# A nanobody against a bacterial anti-sigma factor antagonist

The target is a bacterial anti-sigma factor antagonist, or one domain of it: MQMRSFWDQDVYVIELAGKLMGGPDSEGFHSQVKEAVQRGGRNVIVDLRGVDWLNSWGVGLLVSAYTTIKNSGGQLALVGCSPKVMTVFKMTRFDSVFIFADSVTGAVSKF

The starting nanobody is: EVQLVESGGGLVQAGGSLRLSCVASGIIYSDSIQAWYRQPPGNERDWVATIHRDLILSADSVKGRFTVSRDNAKNTLYLQMNSLEPEDTATYYCWDFENDIWGQGTLVTVSS

Modelled complex:
Amino acid sequence: MQMRSFWDQDVYVIELAGKLMGGPDSEGFHSQVKEAVQRGGRNVIVDLRGVDWLNSWGVGLLVSAYTTIKNSGGQLALVGCSPKVMTVFKMTRFDSVFIFADSVTGAVSKF
Amino acid sequence: EVQLVESGGGLVQAGGSLRLSCVASGIIYSDSIQAWYRQPPGNERDWVATIHRDLILSADSVKGRFTVSRDNAKNTLYLQMNSLEPEDTATYYCWDFENDIWGQGTLVTVSS
Repeated sequence: MQMRSFWDQDVYVIELAGKLMGGPDSEGFHSQVKEAVQRGGRNVIVDLRGVDWLNSWGVGLLVSAYTTIKNSGGQLALVGCSPKVMTVFKMTRFDSVFIFADSVTGAVSKF
Repeated sequence: EVQLVESGGGLVQAGGSLRLSCVASGIIYSDSIQAWYRQPPGNERDWVATIHRDLILSADSVKGRFTVSRDNAKNTLYLQMNSLEPEDTATYYCWDFENDIWGQGTLVTVSS
């Protein structure tokens, strides 16, 4: 899993790439989510355009981010889910948990 | 290779309770997403509930009546069904996301 994060105005964007299937990179992701909240970010976007696949660990990674942000009073959106990735959310019914959009701009309009 | 086997189905009167079990033969990761589905006679499979770690999602039609739990030491997923209604009559299936496998199902019949 590759990760890059940045502020886009008042929105914190975390771009992920590759496969979300576990490994040591989860600690870095959790740290970026905590940083966003600590710096007063209420709206966080996880950009999944570069993500090819995810398993239960990958879903769990995103759910943990959702919980952290929701508990701080914020909102999380997922953008750029491929059809394969969206199928994972639909089959597991985690599609009822997240806000989805095609783009960062689209996600901002739903906050 | 992993197989799932449901058990605990049967005939029960409305208002009654049943506990279904889904035992995995083989390696299931403790972090795996698992779910219960049901197929009423002559209908498509409907989602019942999903469990992942401590998170449980349930269909509105069963919320408050059905409880999902998992015993990782026994490699077993449970569905506790209370306050059963005739509309709960279905074949109940467990599903494991990681392996994309289903059990053979266990029939639950709720008589009025």

The site is mostly helical. One stretch of the target supplies Ser56, Trp57, Val59, Gly60, Val63 and Tyr66, and another supplies Val88, Met91, Thr92, Phe94, Ser96 and Val97. Asn55 and Arg93 lie in loops. All three nanobody CDRs touch the site, helped by framework residues Tyr37 and Trp47.

Numbering is sequential along each chain and follows no antibody scheme. Mutations are always in the nanobody, and each variant is compared with the parent, the best design so far. All structures and binding effects here are computed, and none has been tested by experiment.

## CDR3 and the target's helices

Problem: What happens when W95Y exchanges one aromatic side chain for another at the base of CDR3?

Solution: The variant ranks far lower. In the parent, Trp95 rests against target Met91 and Thr92, whereas with tyrosine the model finds no reliable docking. A smaller ring tipped with a hydroxyl may cover this patch less well than the broad indole.

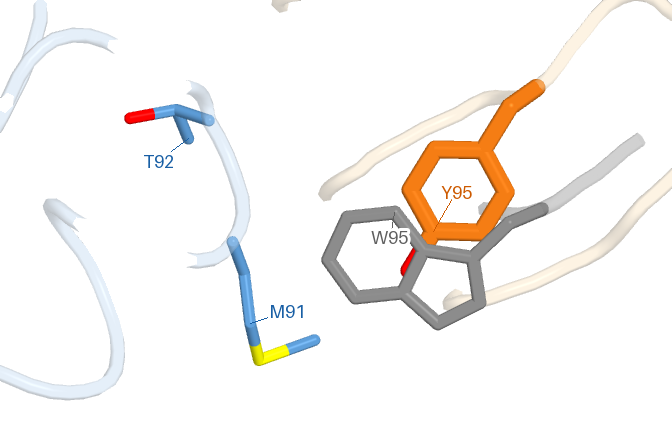
W95Y beside target Met91 and Thr92, with the old side chain gray, the new one orange and the target's residues blue. Only one of the repeated predictions is pictured each time, with dashes for its possible hydrogen bonds; some don't hold up in repeat predictions, and the text doesn't count them.

Problem: How does E98R, a charge reversal in CDR3, fare?

Solution: It is computed to be strongly unfavorable. Glu98 hydrogen-bonds to both the backbone and the side chain of target Ser56, and the arginine variant has no dependable binding orientation. A carboxylate accepts hydrogen bonds while arginine's side chain donates them, so the two are probably not interchangeable here.

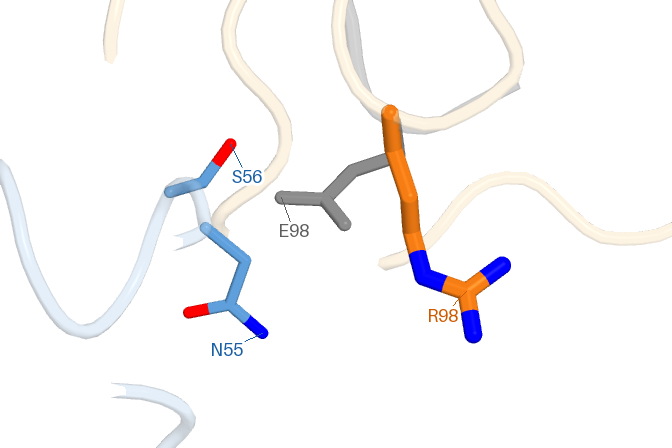
E98R near target Asn55 and Ser56, with the variant laid onto the parent's pose.

## CDR2 and its neighbor CDR1

Problem: What does L57N do by placing an amide in CDR2?

Solution: The prediction is essentially unchanged, and the parent stays. Like leucine, Asn57 lies against target Phe94 and Val97, and it adds hydrogen bonds to target Ser96 and the Arg93 backbone. Nanobody Thr50 and His52 also gain contacts, but Ile33 loses its backbone bond to target Ser56, and Trp95 leaves target Thr92. The gains and losses seem to cancel.

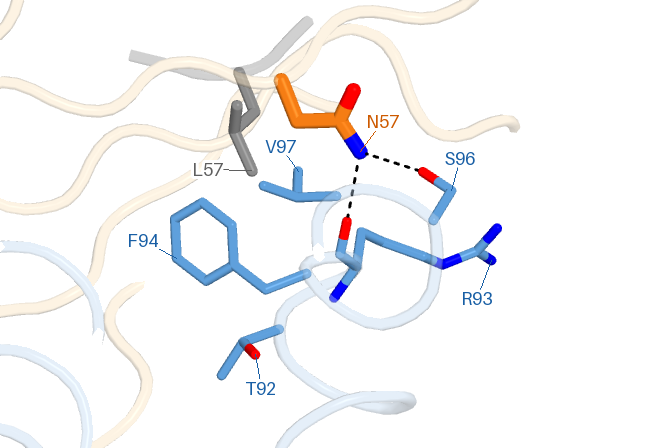
L57N among target Arg93, Phe94, Ser96 and Val97.

Problem: What follows when S32P puts a proline into CDR1?

Solution: The variant comes out behind in the prediction. Ser32 only grazes target Ser56, and proline makes no lasting contact. Nanobody Tyr29 gains target Trp57 and Thr50 gains target Phe94, but the backbone of neighboring Ile33 loses its bond to target Ser56. Proline's restricted geometry may reshape the loop.

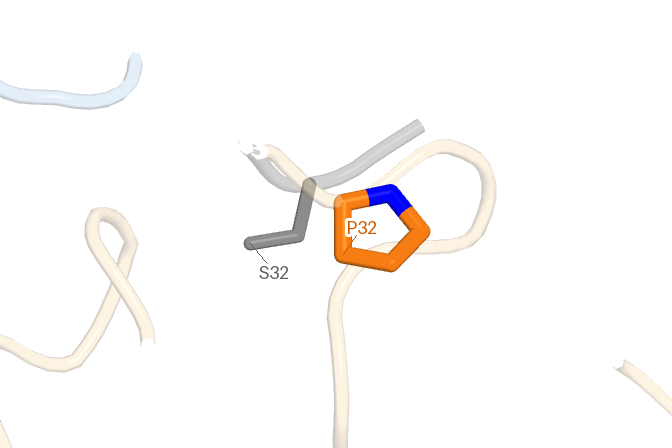
S32P, with the parent laid onto the variant's pose and no target residue near enough to draw.

Problem: How does H52L, which makes a polar CDR2 position aliphatic, compare?

Solution: It ranks higher and becomes the parent. His52 hydrogen-bonds to the target Ser56 backbone and touches target Phe94. Leucine gives up that bond, keeps Phe94 and adds target Val59. Between these two nonpolar side chains, hydrophobic packing appears to be worth more than the polar contact.

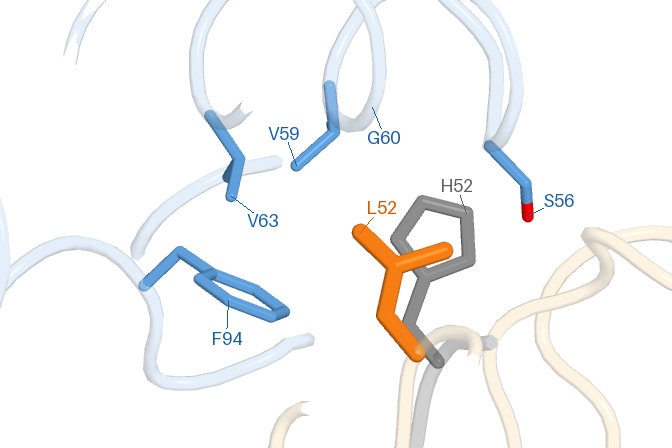
H52L with target Ser56, Val59, Gly60, Val63 and Phe94.

## CDR3 position 97 and nearby residues

Problem: What is the effect of F97N, from a ring to a small amide in CDR3?

Solution: The variant falls far behind in the prediction. Phe97 covers target Asn55, Val88 and Thr92. Asparagine keeps only Thr92 and forms a hydrogen bond to target Ser56, while Glu98 loses its bond to that serine's side chain. Nanobody Leu52 also shifts from target Val59 to Val63. The new bond apparently cannot repay the lost nonpolar surface.

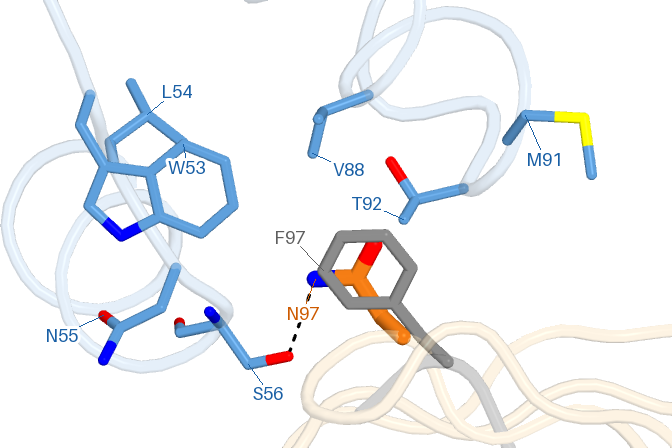
F97N near target Asn55, Ser56, Val88 and Thr92.

Problem: And what of F97I, a branched hydrocarbon at the same position?

Solution: It ranks lower, though by less than asparagine. Of phenylalanine's three target partners, Ile97 retains only Val88. This suggests that nonpolar character helps, but that the ring's size and shape matter too.

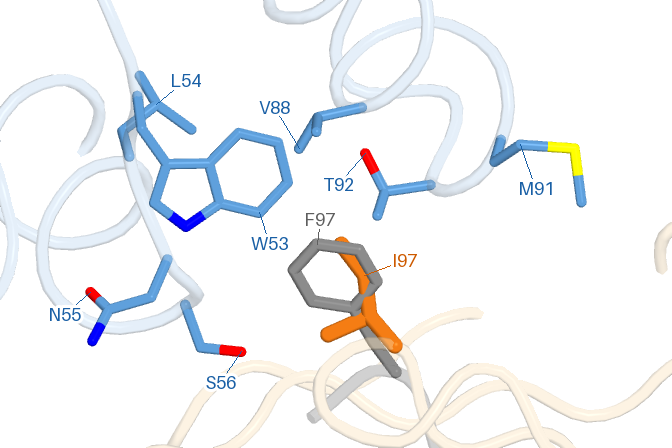
F97I near target Asn55, Val88, Met91 and Thr92.

Problem: How does L55H+F97V+E98R, spanning CDR2 and CDR3, perform?

Solution: The combination is computed to be very unfavorable. His55 keeps leucine's contact with target Val63 but loses target Phe94. Nanobody Val97 merely brushes target Val88 and Thr92, and Arg98 makes neither of glutamate's bonds to target Ser56. The Ile33 backbone bond goes too. E98R does badly alone on an earlier parent, but the blame cannot be divided here.

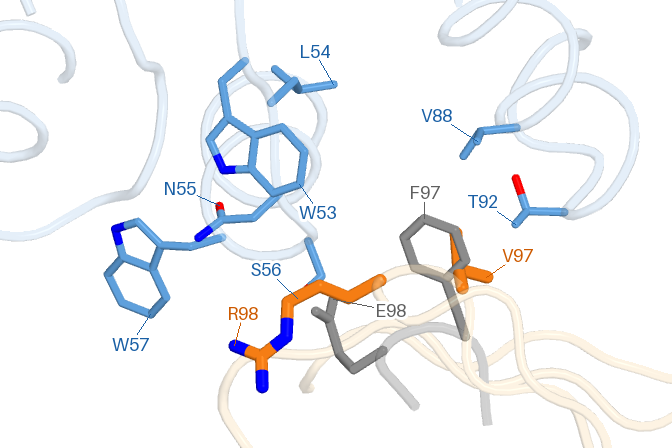
F97V+E98R near target Asn55, Ser56, Val88 and Thr92.

## The three loops around target Trp57 and Phe94

Problem: What does D31H do by replacing an acid with an imidazole in CDR1?

Solution: It ranks about level with the parent and is not kept. Asp31 has only a glancing contact with target Ser56. Histidine extends toward target Trp57 as well, but both touches seem too light to matter.

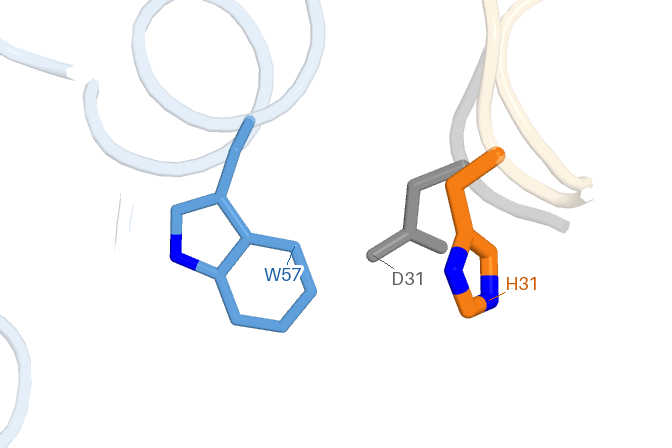
D31H beside target Trp57.

Problem: How does L52P, a cyclic residue in CDR2, compare with leucine?

Solution: It ranks much lower. Leu52 sits against target Val59 and Phe94, while the proline variant cannot be placed on the target with confidence. Proline is nonpolar, but it has little reach and constrains the backbone, and either could explain the result.

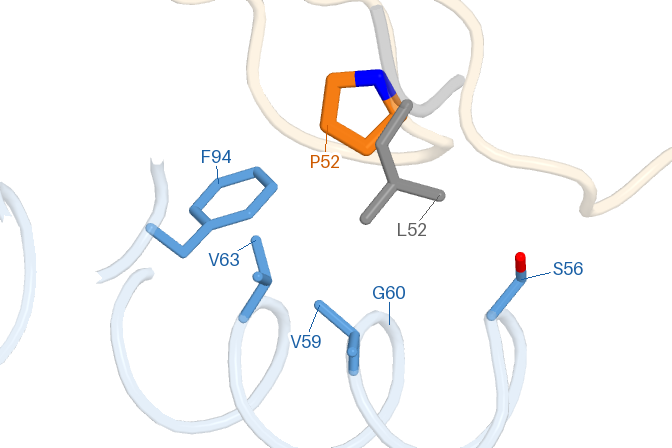
L52P with target Val59, Gly60, Val63 and Phe94.

Problem: What comes of D31H+R53L+L57T, with one mutation in CDR1 and two in CDR2?

Solution: The variant comes out ahead in the prediction, and all three mutations are carried forward. His31 now lies against target Trp57 and bonds through its backbone to target Ser56. Leu53 settles on target Gly60, which arginine scarcely reaches; lacking a side chain, glycine leaves room for a hydrocarbon on the helix surface. Thr57 keeps target Phe94 and Val97 and adds Arg93.

Elsewhere, nanobody Leu52, Leu55 and Phe97 gain target Val63, Tyr66 and Met91, respectively. Ile33 loses its backbone bond, and Tyr37 and Trp95 let go of target Met91. Since D31H alone is neutral, the gain probably needs at least one CDR2 mutation, but neither is tested separately.

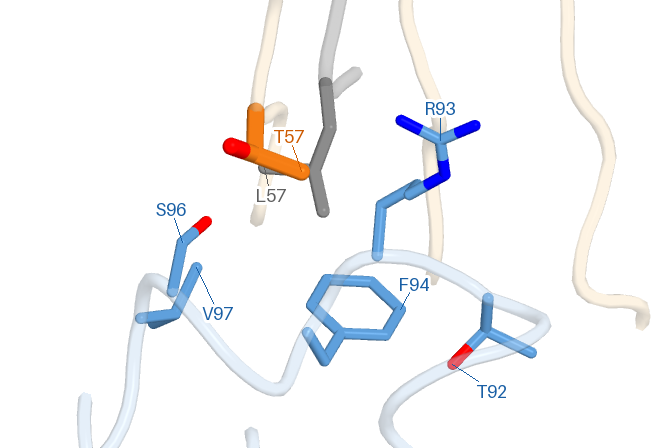
L57T, one of the three mutations, with target Arg93, Phe94 and Val97.

Problem: What happens with F97H, which offers CDR3 a smaller, polar ring?

Solution: The change is computed to be strongly unfavorable. Phe97 now spans target Val88, Met91 and Thr92, but histidine holds only Thr92. His31 also loses its backbone bond to target Ser56. Together with asparagine and isoleucine, this suggests a need for both bulk and hydrophobicity.

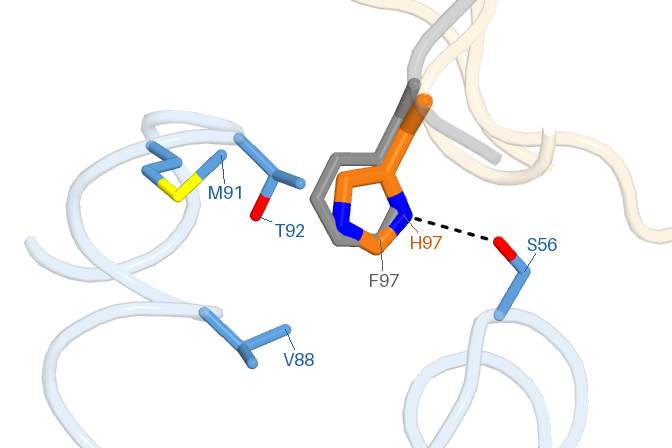
F97H with target Ser56, Val88, Met91 and Thr92.

Problem: How does Y29V+S30D+L52R, altering CDR1 and CDR2 together, fare?

Solution: It ranks far below the parent, with no trustworthy complex. In the parent, Tyr29 leans on target Trp57, Ser30 skims it, and Leu52 nestles among target Val59, Gly60, Val63 and Phe94. Burying a charge in that nonpolar patch is a plausible cost, although the CDR1 mutations may contribute.

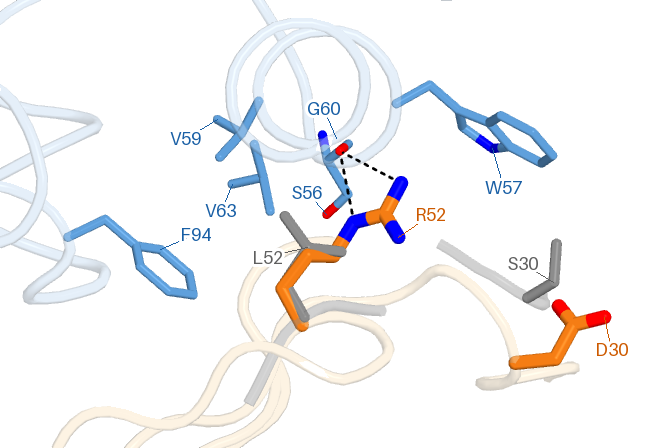
S30D+L52R near target Trp57, Val59, Val63 and Phe94.

## CDR1 and the flanking positions

Problem: What does N99S, a swap of small polar residues in CDR3, change?

Solution: The prediction hardly moves, so the parent is retained. Neither residue stays in contact with the target, which fits the neutral result.

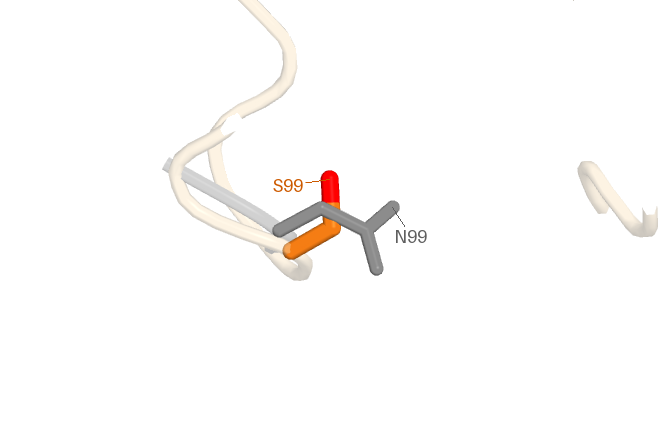
N99S, with no target residue near enough to draw.

Problem: What is the effect of I33V, which removes one methyl group from CDR1?

Solution: The variant ranks lower. Ile33 contacts target Ser56, Val59 and Thr92. Valine keeps Thr92 and picks up Phe94 but loses the other two, and His31's backbone bond to target Ser56 disappears. Isoleucine's extra length may help bridge the two helical stretches.

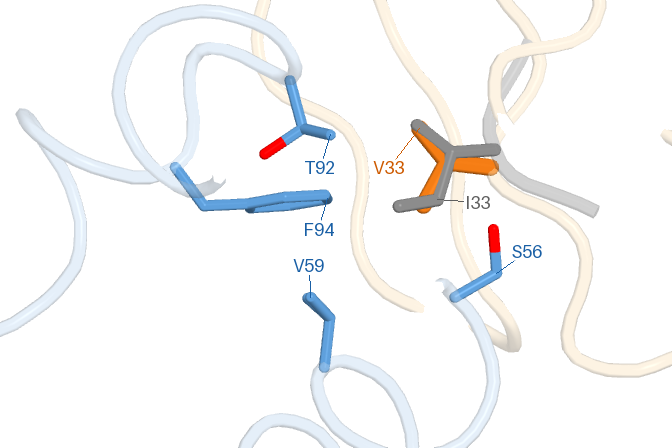
I33V with target Ser56, Val59, Thr92 and Phe94.

Problem: How does S30E+H31N+T50L, in CDR1 and CDR2, compare?

Solution: It comes out far behind in the prediction, and its docking is uncertain. In the parent, Ser30 lies at the fringe of target Trp57, His31 engages target Ser56 and Trp57, and Thr50 bonds to the target Thr92 backbone while touching Phe94. Leucine has no hydroxyl for that bond, and asparagine has no ring for the tryptophan, but no single cause is isolated.

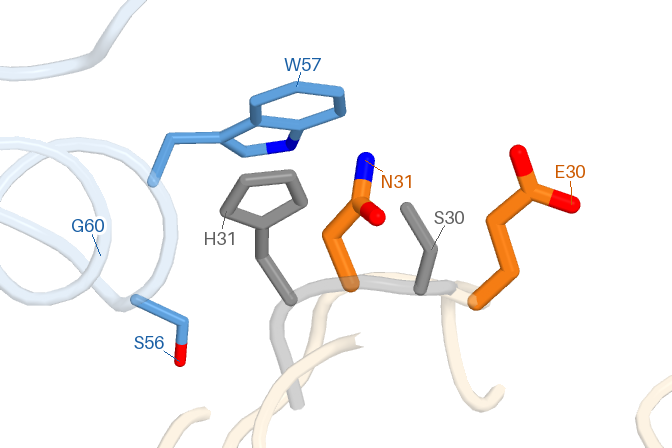
S30E+H31N near target Ser56, Trp57 and Gly60.

Problem: What does Q34L do by replacing an amide with a hydrocarbon in CDR1?

Solution: It is computed to be favorable and becomes the parent. Neither glutamine nor leucine makes a persistent target contact, so the contacts do not explain the gain. An effect on the nanobody's own packing is possible.

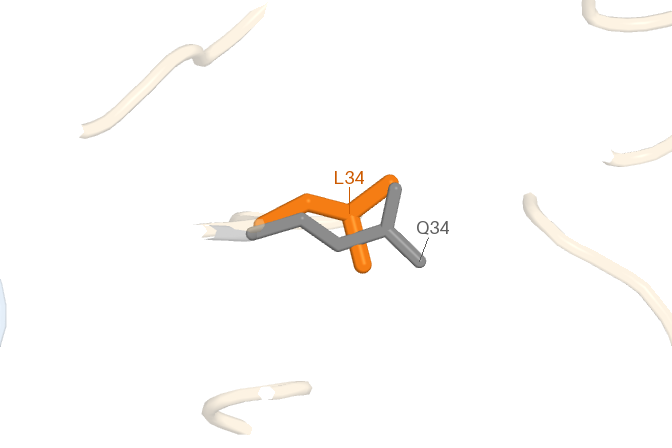
Q34L, with no target residue near enough to draw.

## What the target asks of a binder

The best design carries D31H+Q34L+H52L+R53L+L57T. It ranks far higher than the starting nanobody, and its interface is predicted with confidence.

Its sequence is: EVQLVESGGGLVQAGGSLRLSCVASGIIYSHSILAWYRQPPGNERDWVATILLDLITSADSVKGRFTVSRDNAKNTLYLQMNSLEPEDTATYYCWDFENDIWGQGTLVTVSS

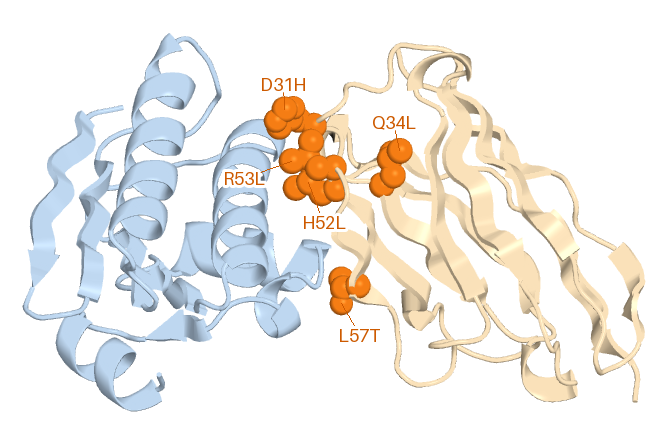
The final complex, with the target pale blue, the nanobody pale orange and the side chains that differ from the start as orange spheres.

The predictions favor nonpolar cover over target Val59, Gly60, Val63, Tyr66 and Phe94, supplied by nanobody Leu52, Leu53 and Leu55, with Ile33 bridging to target Thr92. Of these, Leu52 and Ile33 have support from single mutations. Over target Val88, Met91 and Thr92, they favor a large nonpolar ring at nanobody position 97.

The polar anchors in the model are Glu98 and the His31 backbone, both bonded to target Ser56, and Thr50, bonded to the target Thr92 backbone. Nanobody position 57 tolerates small polar residues, and position 99 accepts serine. Leucine is preferred at position 34, for reasons that remain unclear. Trp95 is preferred to tyrosine in the starting design, although it has no firm target contact in the final one.

The predictions argue against proline at nanobody positions 32 and 52, smaller side chains at 33 and 97, arginine at 98, and probably a charge at 52. On this largely nonpolar site, they do not favor giving up close packing to gain a hydrogen bond.